# Reading an antibody interface on a bacterial monooxygenase

The target is a bacterial antibiotic biosynthesis monooxygenase: MIEAVSKLFAKEDKIEDLISVFKEMVEPTKKEKGYILYEMYQDKDNPSVLIVLEQWESKEDFDAHCSSEHFYRIVPQMLACMDKESEVNICHRVA

The starting binder is an antibody Fv: VH: QVQLVQSGAEVKKPGASVKVSCKAFGYTFILYTMHWVRQAPGQGLEWVGWIIPNFGITRYAQKFQGRVTMTRDTSISTAYMELSRLRSDDTAVYYCARLLTLSFRTGLAYWGQGTMVTVSS VL: DIQMTQSPSSVSASVGDRVTIACQASQSISNFLNWYQQRPGKAPQLLIYKASSLHSGVPSRFSGSGSGTDFTLTINSLQPEDFATYYCQQSYTISWTFGGGTKLEIK

The two are predicted to dock like this:
């Protein structure tokens, strides 16, 4: 199982754009082999901070997501909304 | 004008590691995926891998898996490729190259000048 | 990995000639095929992307065609600066692969 926690830092004038393009990613991602969880949350105190939680059955499934048609189409649009480098942590559940 | 400037030539012994840098100019570094491509003397081009600088997500060619690590420092717009457990057949010019557009399925439009890595006993 | 086979491996031609270089993929790559030119001692330069789209600044004597598994680079009316090595490369899969190259030499 692969679990990832990603903190994304949106440009202040691109927050809604980032959320909108991420929503386009959700439905195709749910149809992928090995999909378990794929959600975005907004920090209540800092609206420009978005947190993505994902879970995949295997590393191969996560790798396939990162080469999917919707990843290739949507990620460039997400990158255009970023203010700075994202914080990505590949994890495993310990509790 | 987009420019990629690589670190200088390296001479290494078998079993050592090398880290090549690629400093980017003239564009927003975190927007574009960076690729690494190598070329042994008198040979063709060989894809090594890519990194998405914003996320740090990487993919490597199978033959390099476990020996290559691609990183970046977005504060200085610099990508790095580290190759470990060097052998003589790793002797090559190593290029960094950037995609033409934000799209991942496009060509490599901008290339560094190359870094010669020589592995000899 | 997808294997990319170029032919011929080398060709001799004269200024003004028409040259055709073939590239074959081991499985369908749709139109995600790029062509590069590399002059001796220089980094590669992008000529054509997505099988047939000319990169900015590339002369119109260069053209690309094909889809699926079979692709062609054509150079009409060779110029002295066209004597170089040409590579095809697929960007369809997660792992990119280059063809073996075609060296175009002056006759």
């Amino acid at each position: 199982m692969i679990e990832a926690v990603s903190k994304l830092f949106a440009k202040e004038d691109k927050i809604e754009d980032l959320i909108s393009v991420f929503k386009e990613m959700v439905e195709p991602t749910k149809k992928e082999k090995g999909y378990i969880l794929y959600e975005m949350y907004q920090d209540k105190d800092n609206p420009s901070v978005l947190i993505v939680l994902e879970q995949w059955e295997s590393k191969e499934d996560f790798d396939a997501h990162c080469s999917s048609e919707h990843f290739y189409r949507i990620v460039p649009q997400m990158l255009a909304c970023m203010d700075k480098e994202s914080e990505v942590n590949i994890c495993h559940r310990v509790a | 004008q987009v420019q990629l400037v690589q670190s200088g030539a390296e001479v290494k012994k078998p079993g050592a590691s090398v880290k090549v840098s690629c400093k980017a100019f003239g564009y927003t570094f975190i927007l574009y995926t960076m690729h690494w491509v190598r070329q042994a003397p008198g040979q063709g081009l060989e894809w090594v891998g890519w990194i998405i600088p914003n996320f740090g997500i990487t993919r490597y060619a199978q033959k390099f898996q476990g020996r290559v690590t691609m990183t970046r420092d977005t504060s200085i717009s610099t990508a790095y490729m580290e190759l470990s457990r060097l052998r003589s057949d790793d002797t090559a010019v190593y290029y960094c190259a950037r995609l033409l557009t934000l799209s991942f399925r496009t060509g490599l439009a901008y290339w560094g000048q190359g870094t010669m890595v020589t592995v000899s006993s | 990995d997808i294997q990319m086979t170029q032919s011929p491996s080398s060709v001799s031609a004269s200024v003004g000639d028409r040259v055709t270089i073939a590239c074959q993929a081991s499985q369908s790559i749709s139109n995600f095929l790029n062509w590069y030119q590399q002059r001796p001692g220089k980094a590669p330069q992008l000529l054509i992307y997505k099988a047939s789209s000319l990169h900015s600044g590339v002369p119109s004597r260069f053209s690309g065609s094909g889809s699926g598994t079979d692709f062609t680079l054509t150079i009409n009316s060779l110029q002295p600066e066209d004597f170089a090595t040409y590579y095809c490369q697929q960007s369809y899969t997660i792992s990119w692969t280059f063809g073996g190259g075609t060296k175009l030499e002056i006759k």

The site spans a helical stretch of the target from C66 to A80, the loop from M82 to S86, and nearby strand residues L8 and V88. Antibody residues carry H: or L: for the heavy or light chain, target residues have no prefix, and numbering is sequential along each chain.

All structures and binding effects here are a model's predictions, plausible but not measured. Each mutant is built on and compared with the parent sequence, the best design so far.

## CDR-H2 and the target loop

H:N54 rests against L79 and hydrogen-bonds to S86 and the backbone of K84. Will the H:N54R mutant bind worse?

Prediction: Yes, far worse. The model finds no reliable pose, but arginine is probably too long to reproduce asparagine's close hydrogen bonds.

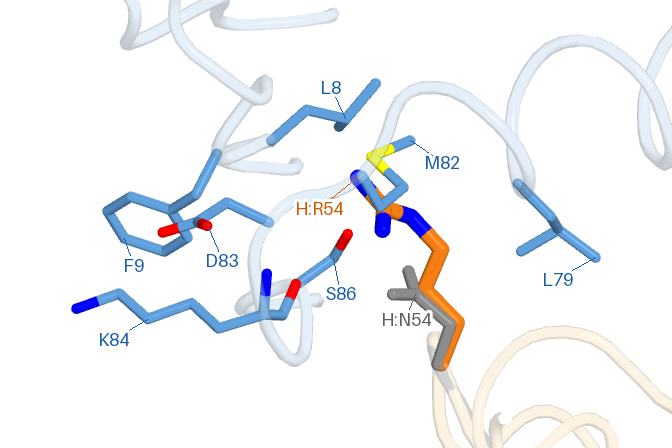
H:N54R overlaid on the parent pose near L79, K84 and S86, with the old side chain gray, the new one orange and target residues blue. In every panel, a dashed line is a polar contact in that particular model; the discussion ignores those that don't recur across predictions.

Next door, H:F55 lies against L79, M82 and S86. Does H:N54F + H:F55D hurt binding?

Prediction: Yes, binding suffers badly, and the pose is uncertain. One replacement removes a hydrogen-bonding amide and the other puts charge by a hydrophobic patch, so either could be responsible.

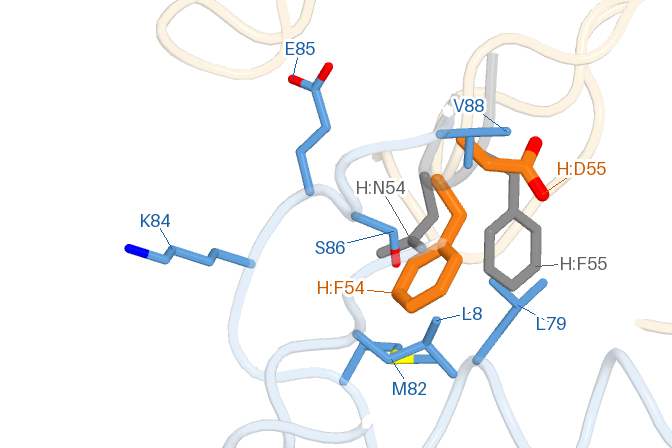
H:N54F + H:F55D overlaid on the parent pose near L79, M82 and S86.

Is binding preserved when H:F55Q alone replaces that ring?

Prediction: No, it is greatly reduced. There is no dependable pose to inspect, but polar glutamine is presumably a poor partner for L79 and M82.

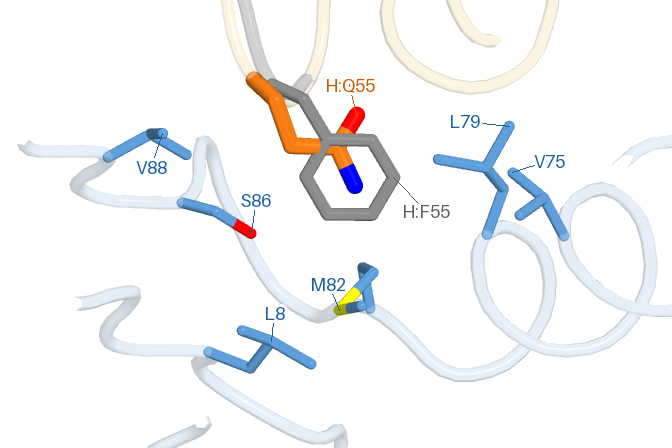
H:F55Q overlaid on the parent pose near L79, M82 and V88.

## CDR-L3 and CDR-H2

L:I94 touches S67, while H:N54 holds the target loop. Is binding stronger or weaker with H:N54I + L:I94E?

Prediction: Much weaker, with no settled pose. Isoleucine cannot make asparagine's side-chain hydrogen bonds, though the new glutamate may share the blame.

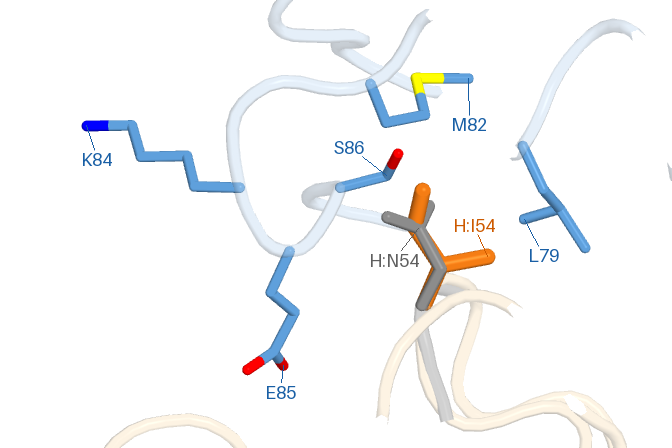
H:N54I overlaid on the parent pose near L79, K84 and S86.

Does L:I94S, changing only the isoleucine against S67, improve, impair or maintain binding?

Prediction: It likely improves binding, and this mutant becomes the parent sequence. Serine hydrogen-bonds to S67, and its backbone bonds to Y72. A small hydroxyl seems to suit this polar spot better than a hydrocarbon does.

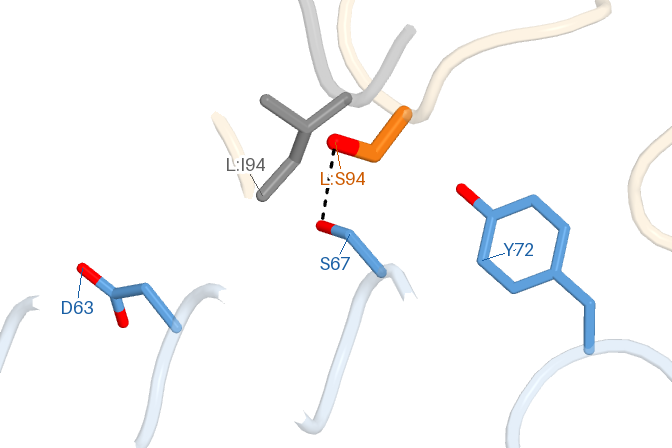
L:I94S beside D63, S67 and Y72.

H:N54Y + L:S94N changes both that serine and the asparagine bonded to K84 and S86. Is it enhancing, neutral or detrimental?

Prediction: Strongly detrimental. The antibody cannot be placed with confidence. Bulky tyrosine at H:54 is a likely cause, although the two replacements are not separated.

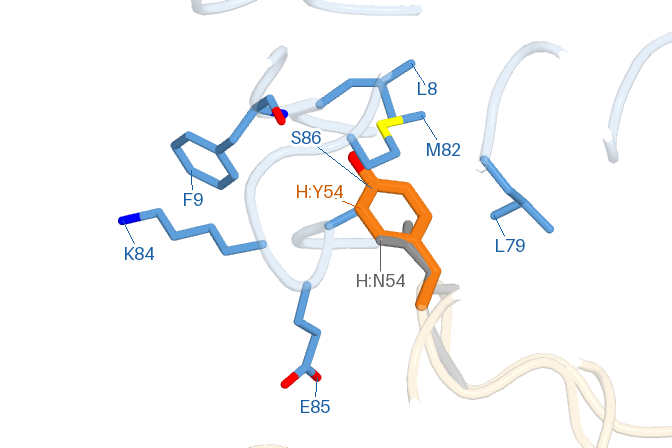
H:N54Y overlaid on the parent pose near L79, M82 and S86.

## Along the helical surface

H:R59 hydrogen-bonds to S67 and the backbone of D63. Will H:R59T bind worse?

Prediction: No, about equally, so the parent sequence stays. Threonine makes no lasting target contact, while H:N54 picks up one with E85. The arginine's bonds appear dispensable.

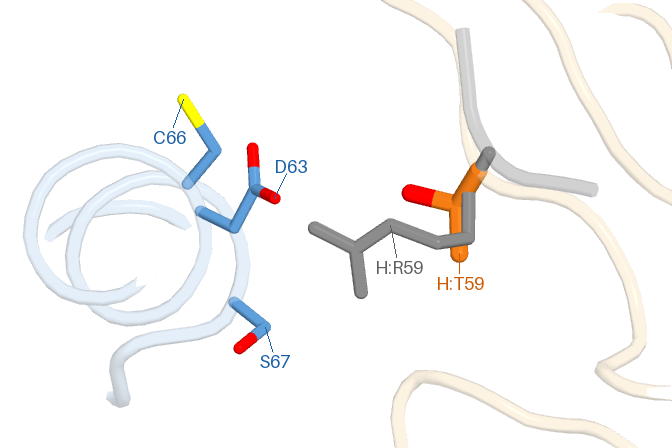
H:R59T beside D63, C66 and S67.

H:R105 forms a salt bridge with E69 and leans on Y72. Does H:R105Y hurt binding?

Prediction: No, it is essentially neutral, and is not kept. Tyrosine still meets Y72, and some contacts shift elsewhere. The lost salt bridge apparently contributes little.

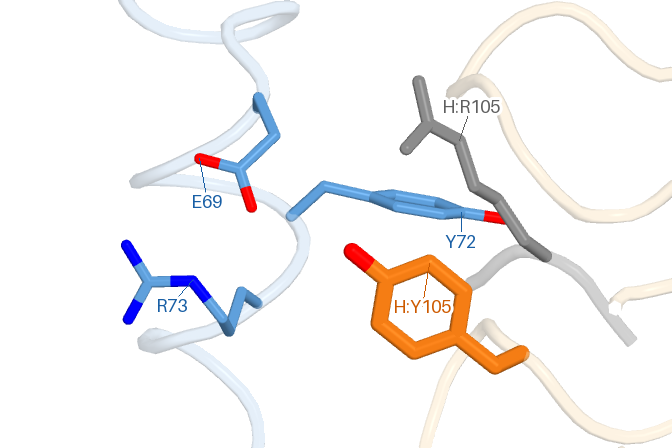
H:R105Y beside E69, Y72 and R73.

Back at the arginine bonded to D63 and S67, is binding preserved with H:R59Y?

Prediction: Yes, essentially preserved, and the parent sequence stands. Tyrosine lies against S67 without those hydrogen bonds, again suggesting a tolerant position.

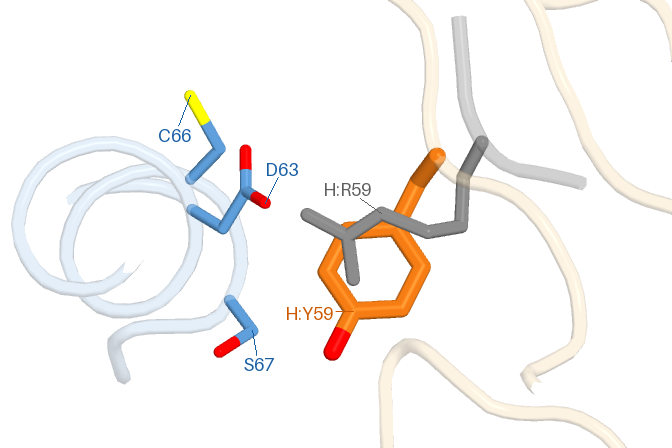
H:R59Y beside D63, C66 and S67.

H:I52 nestles against F71 and L79. Is the H:I52P mutant a stronger or weaker binder?

Prediction: Far weaker, without a trustworthy pose. Proline may both shrink the hydrophobic contact and distort the backbone that presents H:N54 and H:F55.

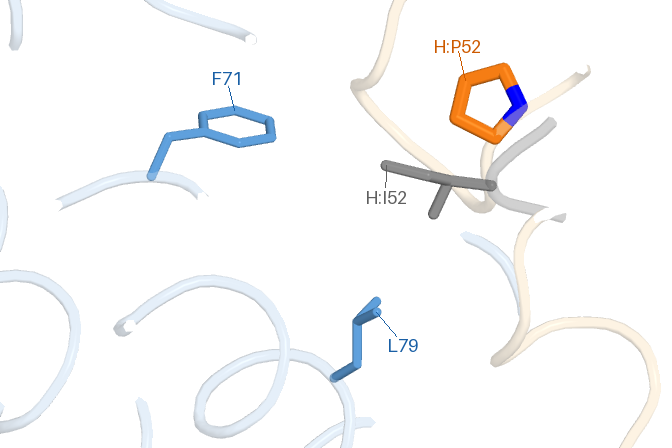
H:I52P beside F71 and L79.

Does H:R105H, replacing the arginine that meets E69 and Y72, improve, impair or maintain binding?

Prediction: It likely maintains binding, and is not carried forward. Like tyrosine, histidine keeps the Y72 contact without the salt bridge, which seems sufficient.

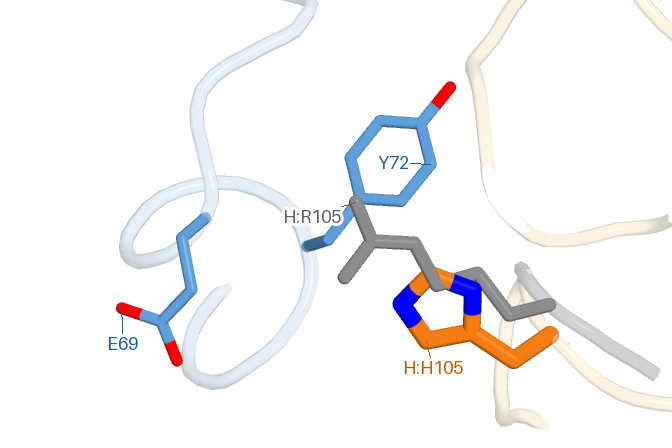
H:R105H beside E69 and Y72.

H:S103 only grazes P76, and L:T93 just reaches Y72. Is H:S103D + L:T93I enhancing, neutral or detrimental?

Prediction: Enhancing, and both replacements join the parent sequence. The aspartate has no stable target contact, the isoleucine brushes S67, E69 and Y72, and H:N54 gains contact with E85. These small changes do not explain the gain or show which replacement earns it.

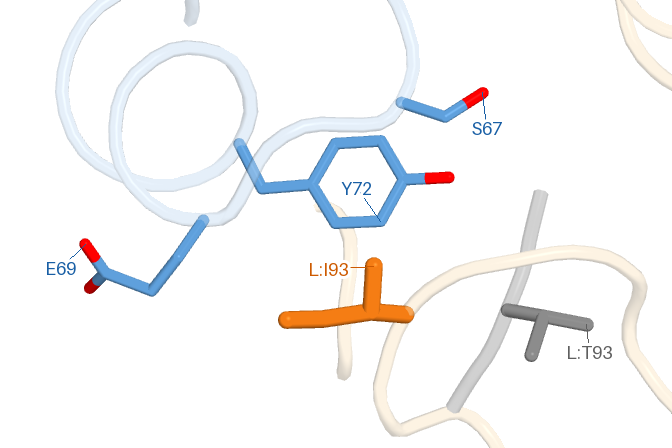
L:T93I beside S67, E69 and Y72.

## CDR-H1 and CDR-H2 at the target loop

H:I30 sits against K84, and H:P53 lightly touches E85. Will H:I30L + H:P53R bind worse?

Prediction: Yes, far worse. Leucine contacts K84 and E85, while arginine only skims E85, so the contacts offer no clear cause. Losing proline might loosen CDR-H2, but neither replacement is tested alone.

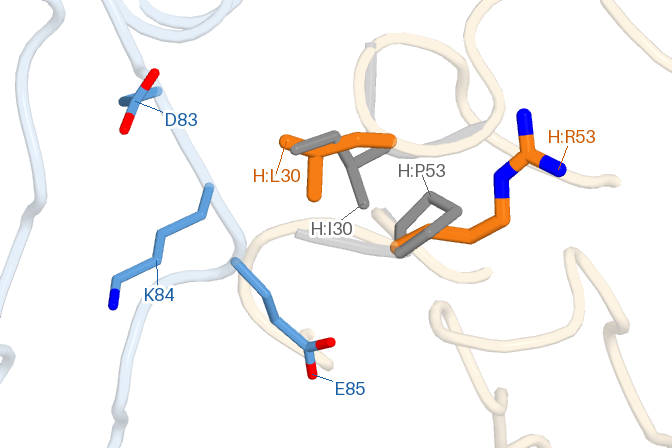
H:I30L + H:P53R beside D83, K84 and E85.

H:N54 now touches L79 and E85 and hydrogen-bonds to K84 and S86. Does H:N54F on its own hurt binding?

Prediction: Yes, severely. The ring reaches L8, L79, M82 and S86, but the hydrogen bonds vanish. H:I52 also loses L79, and H:F55 loses M82 and S86. The added bulk seems to crowd its neighbors without making up for the polar bonds.

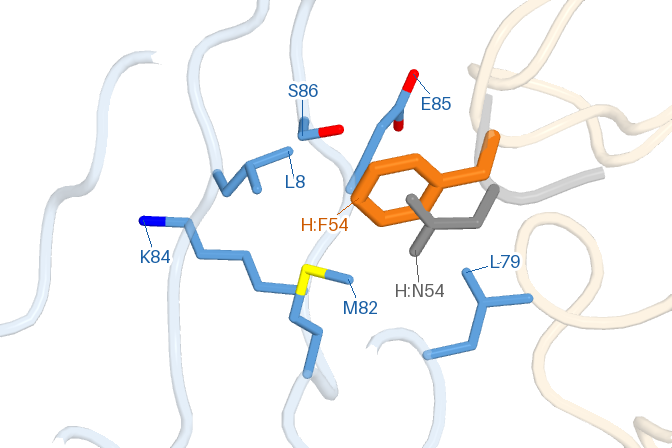
H:N54F beside L8, L79, M82 and S86.

Is binding preserved when H:N54P replaces the same hydrogen-bonding asparagine?

Prediction: No, it is sharply reduced. Proline contacts L79 and M82, and its backbone still bonds to S86, but the side-chain bonds are gone. This suggests that the amide itself matters, beyond being compact.

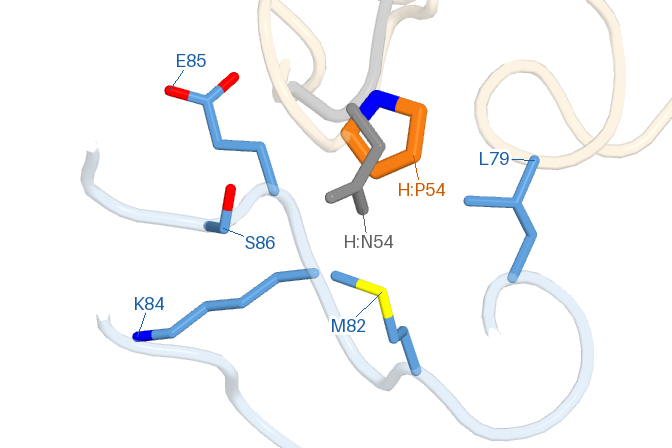
H:N54P beside L79, M82, K84 and S86.

H:L31 makes only glancing contact with L79 and A80. Is binding stronger or weaker with H:L31K?

Prediction: Stronger, and the replacement enters the parent sequence. Lysine lies along D83 and forms a salt bridge with it, while H:I30 gains contact with D83 and H:L102 with A80. These gains presumably outweigh any repulsion from the target's nearby K11.

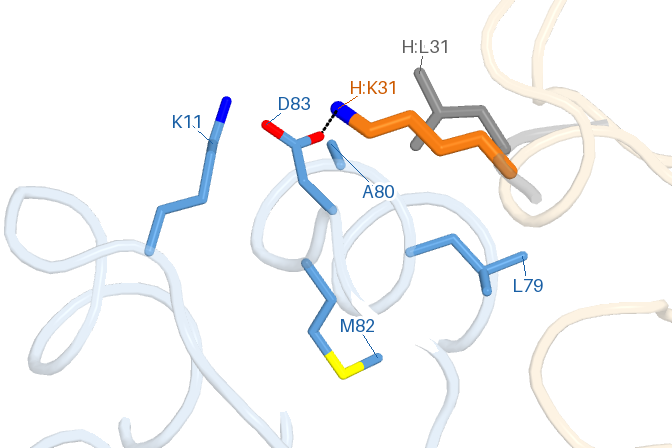
H:L31K beside K11, L79, A80 and D83.

H:N54 still rests on L79 and bonds to S86 and the K84 backbone. Does H:N54D improve, impair or maintain binding?

Prediction: It likely impairs binding. Aspartate keeps the L79 contact and side-chain bonds to S86, but loses the K84 bond and the backbone pairing with S86. H:F104 also slips off L79. Aspartate has asparagine's shape without its hydrogen-bond donor, which may explain a loss that is clear but milder than the others at this position.

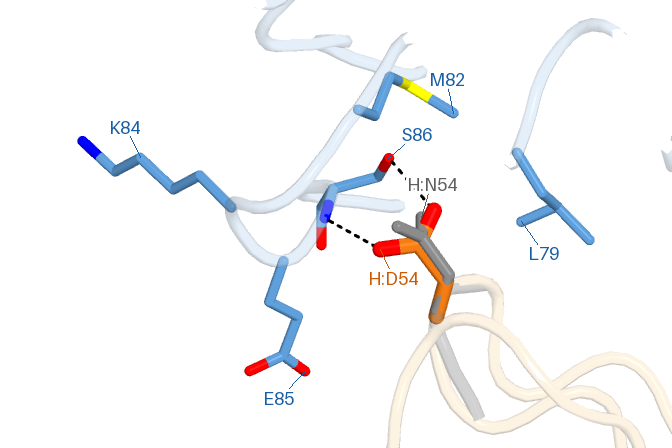
H:N54D beside L79, K84 and S86.

## The whole interface

The best design carries H:L31K + H:S103D + L:T93I + L:I94S and is predicted to bind far better than the start.

Its sequence is: VH: QVQLVQSGAEVKKPGASVKVSCKAFGYTFIKYTMHWVRQAPGQGLEWVGWIIPNFGITRYAQKFQGRVTMTRDTSISTAYMELSRLRSDDTAVYYCARLLTLDFRTGLAYWGQGTMVTVSS VL: DIQMTQSPSSVSASVGDRVTIACQASQSISNFLNWYQQRPGKAPQLLIYKASSLHSGVPSRFSGSGSGTDFTLTINSLQPEDFATYYCQQSYISSWTFGGGTKLEIK

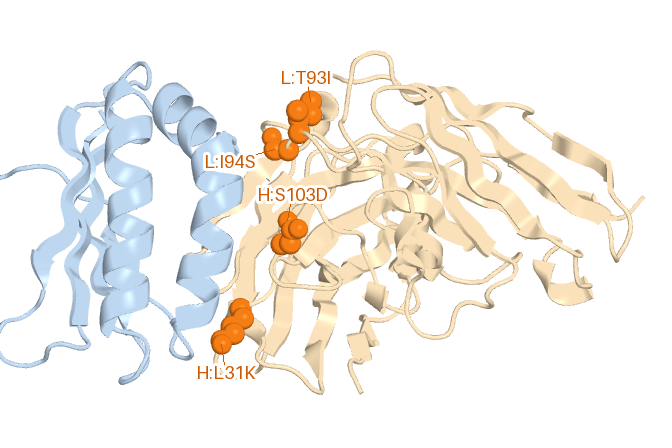
The final complex, with the target pale blue, the binder pale orange and side chains that differ from the start as orange spheres.

The predictions favor a binder that combines hydrophobic packing around L79 with precise hydrogen bonds to the target loop. CDR-H2 supplies both, through a branched hydrophobic residue at H:52, asparagine at H:54 and an aromatic ring at H:55. In the modelled complex, H:F104 also covers the helical surface and framework residues H:R72 and H:T74 engage E85, though no mutant tests them.

Around that core, the predictions favor lysine at H:31 facing D83, a small hydroxyl at L:94 facing S67, and H:D103 with L:I93 as a pair. H:59 and H:105 tolerate the replacements tried. They argue against giving up the amide at H:54, making H:55 polar, putting proline at H:52, or combining leucine at H:30 with arginine at H:53.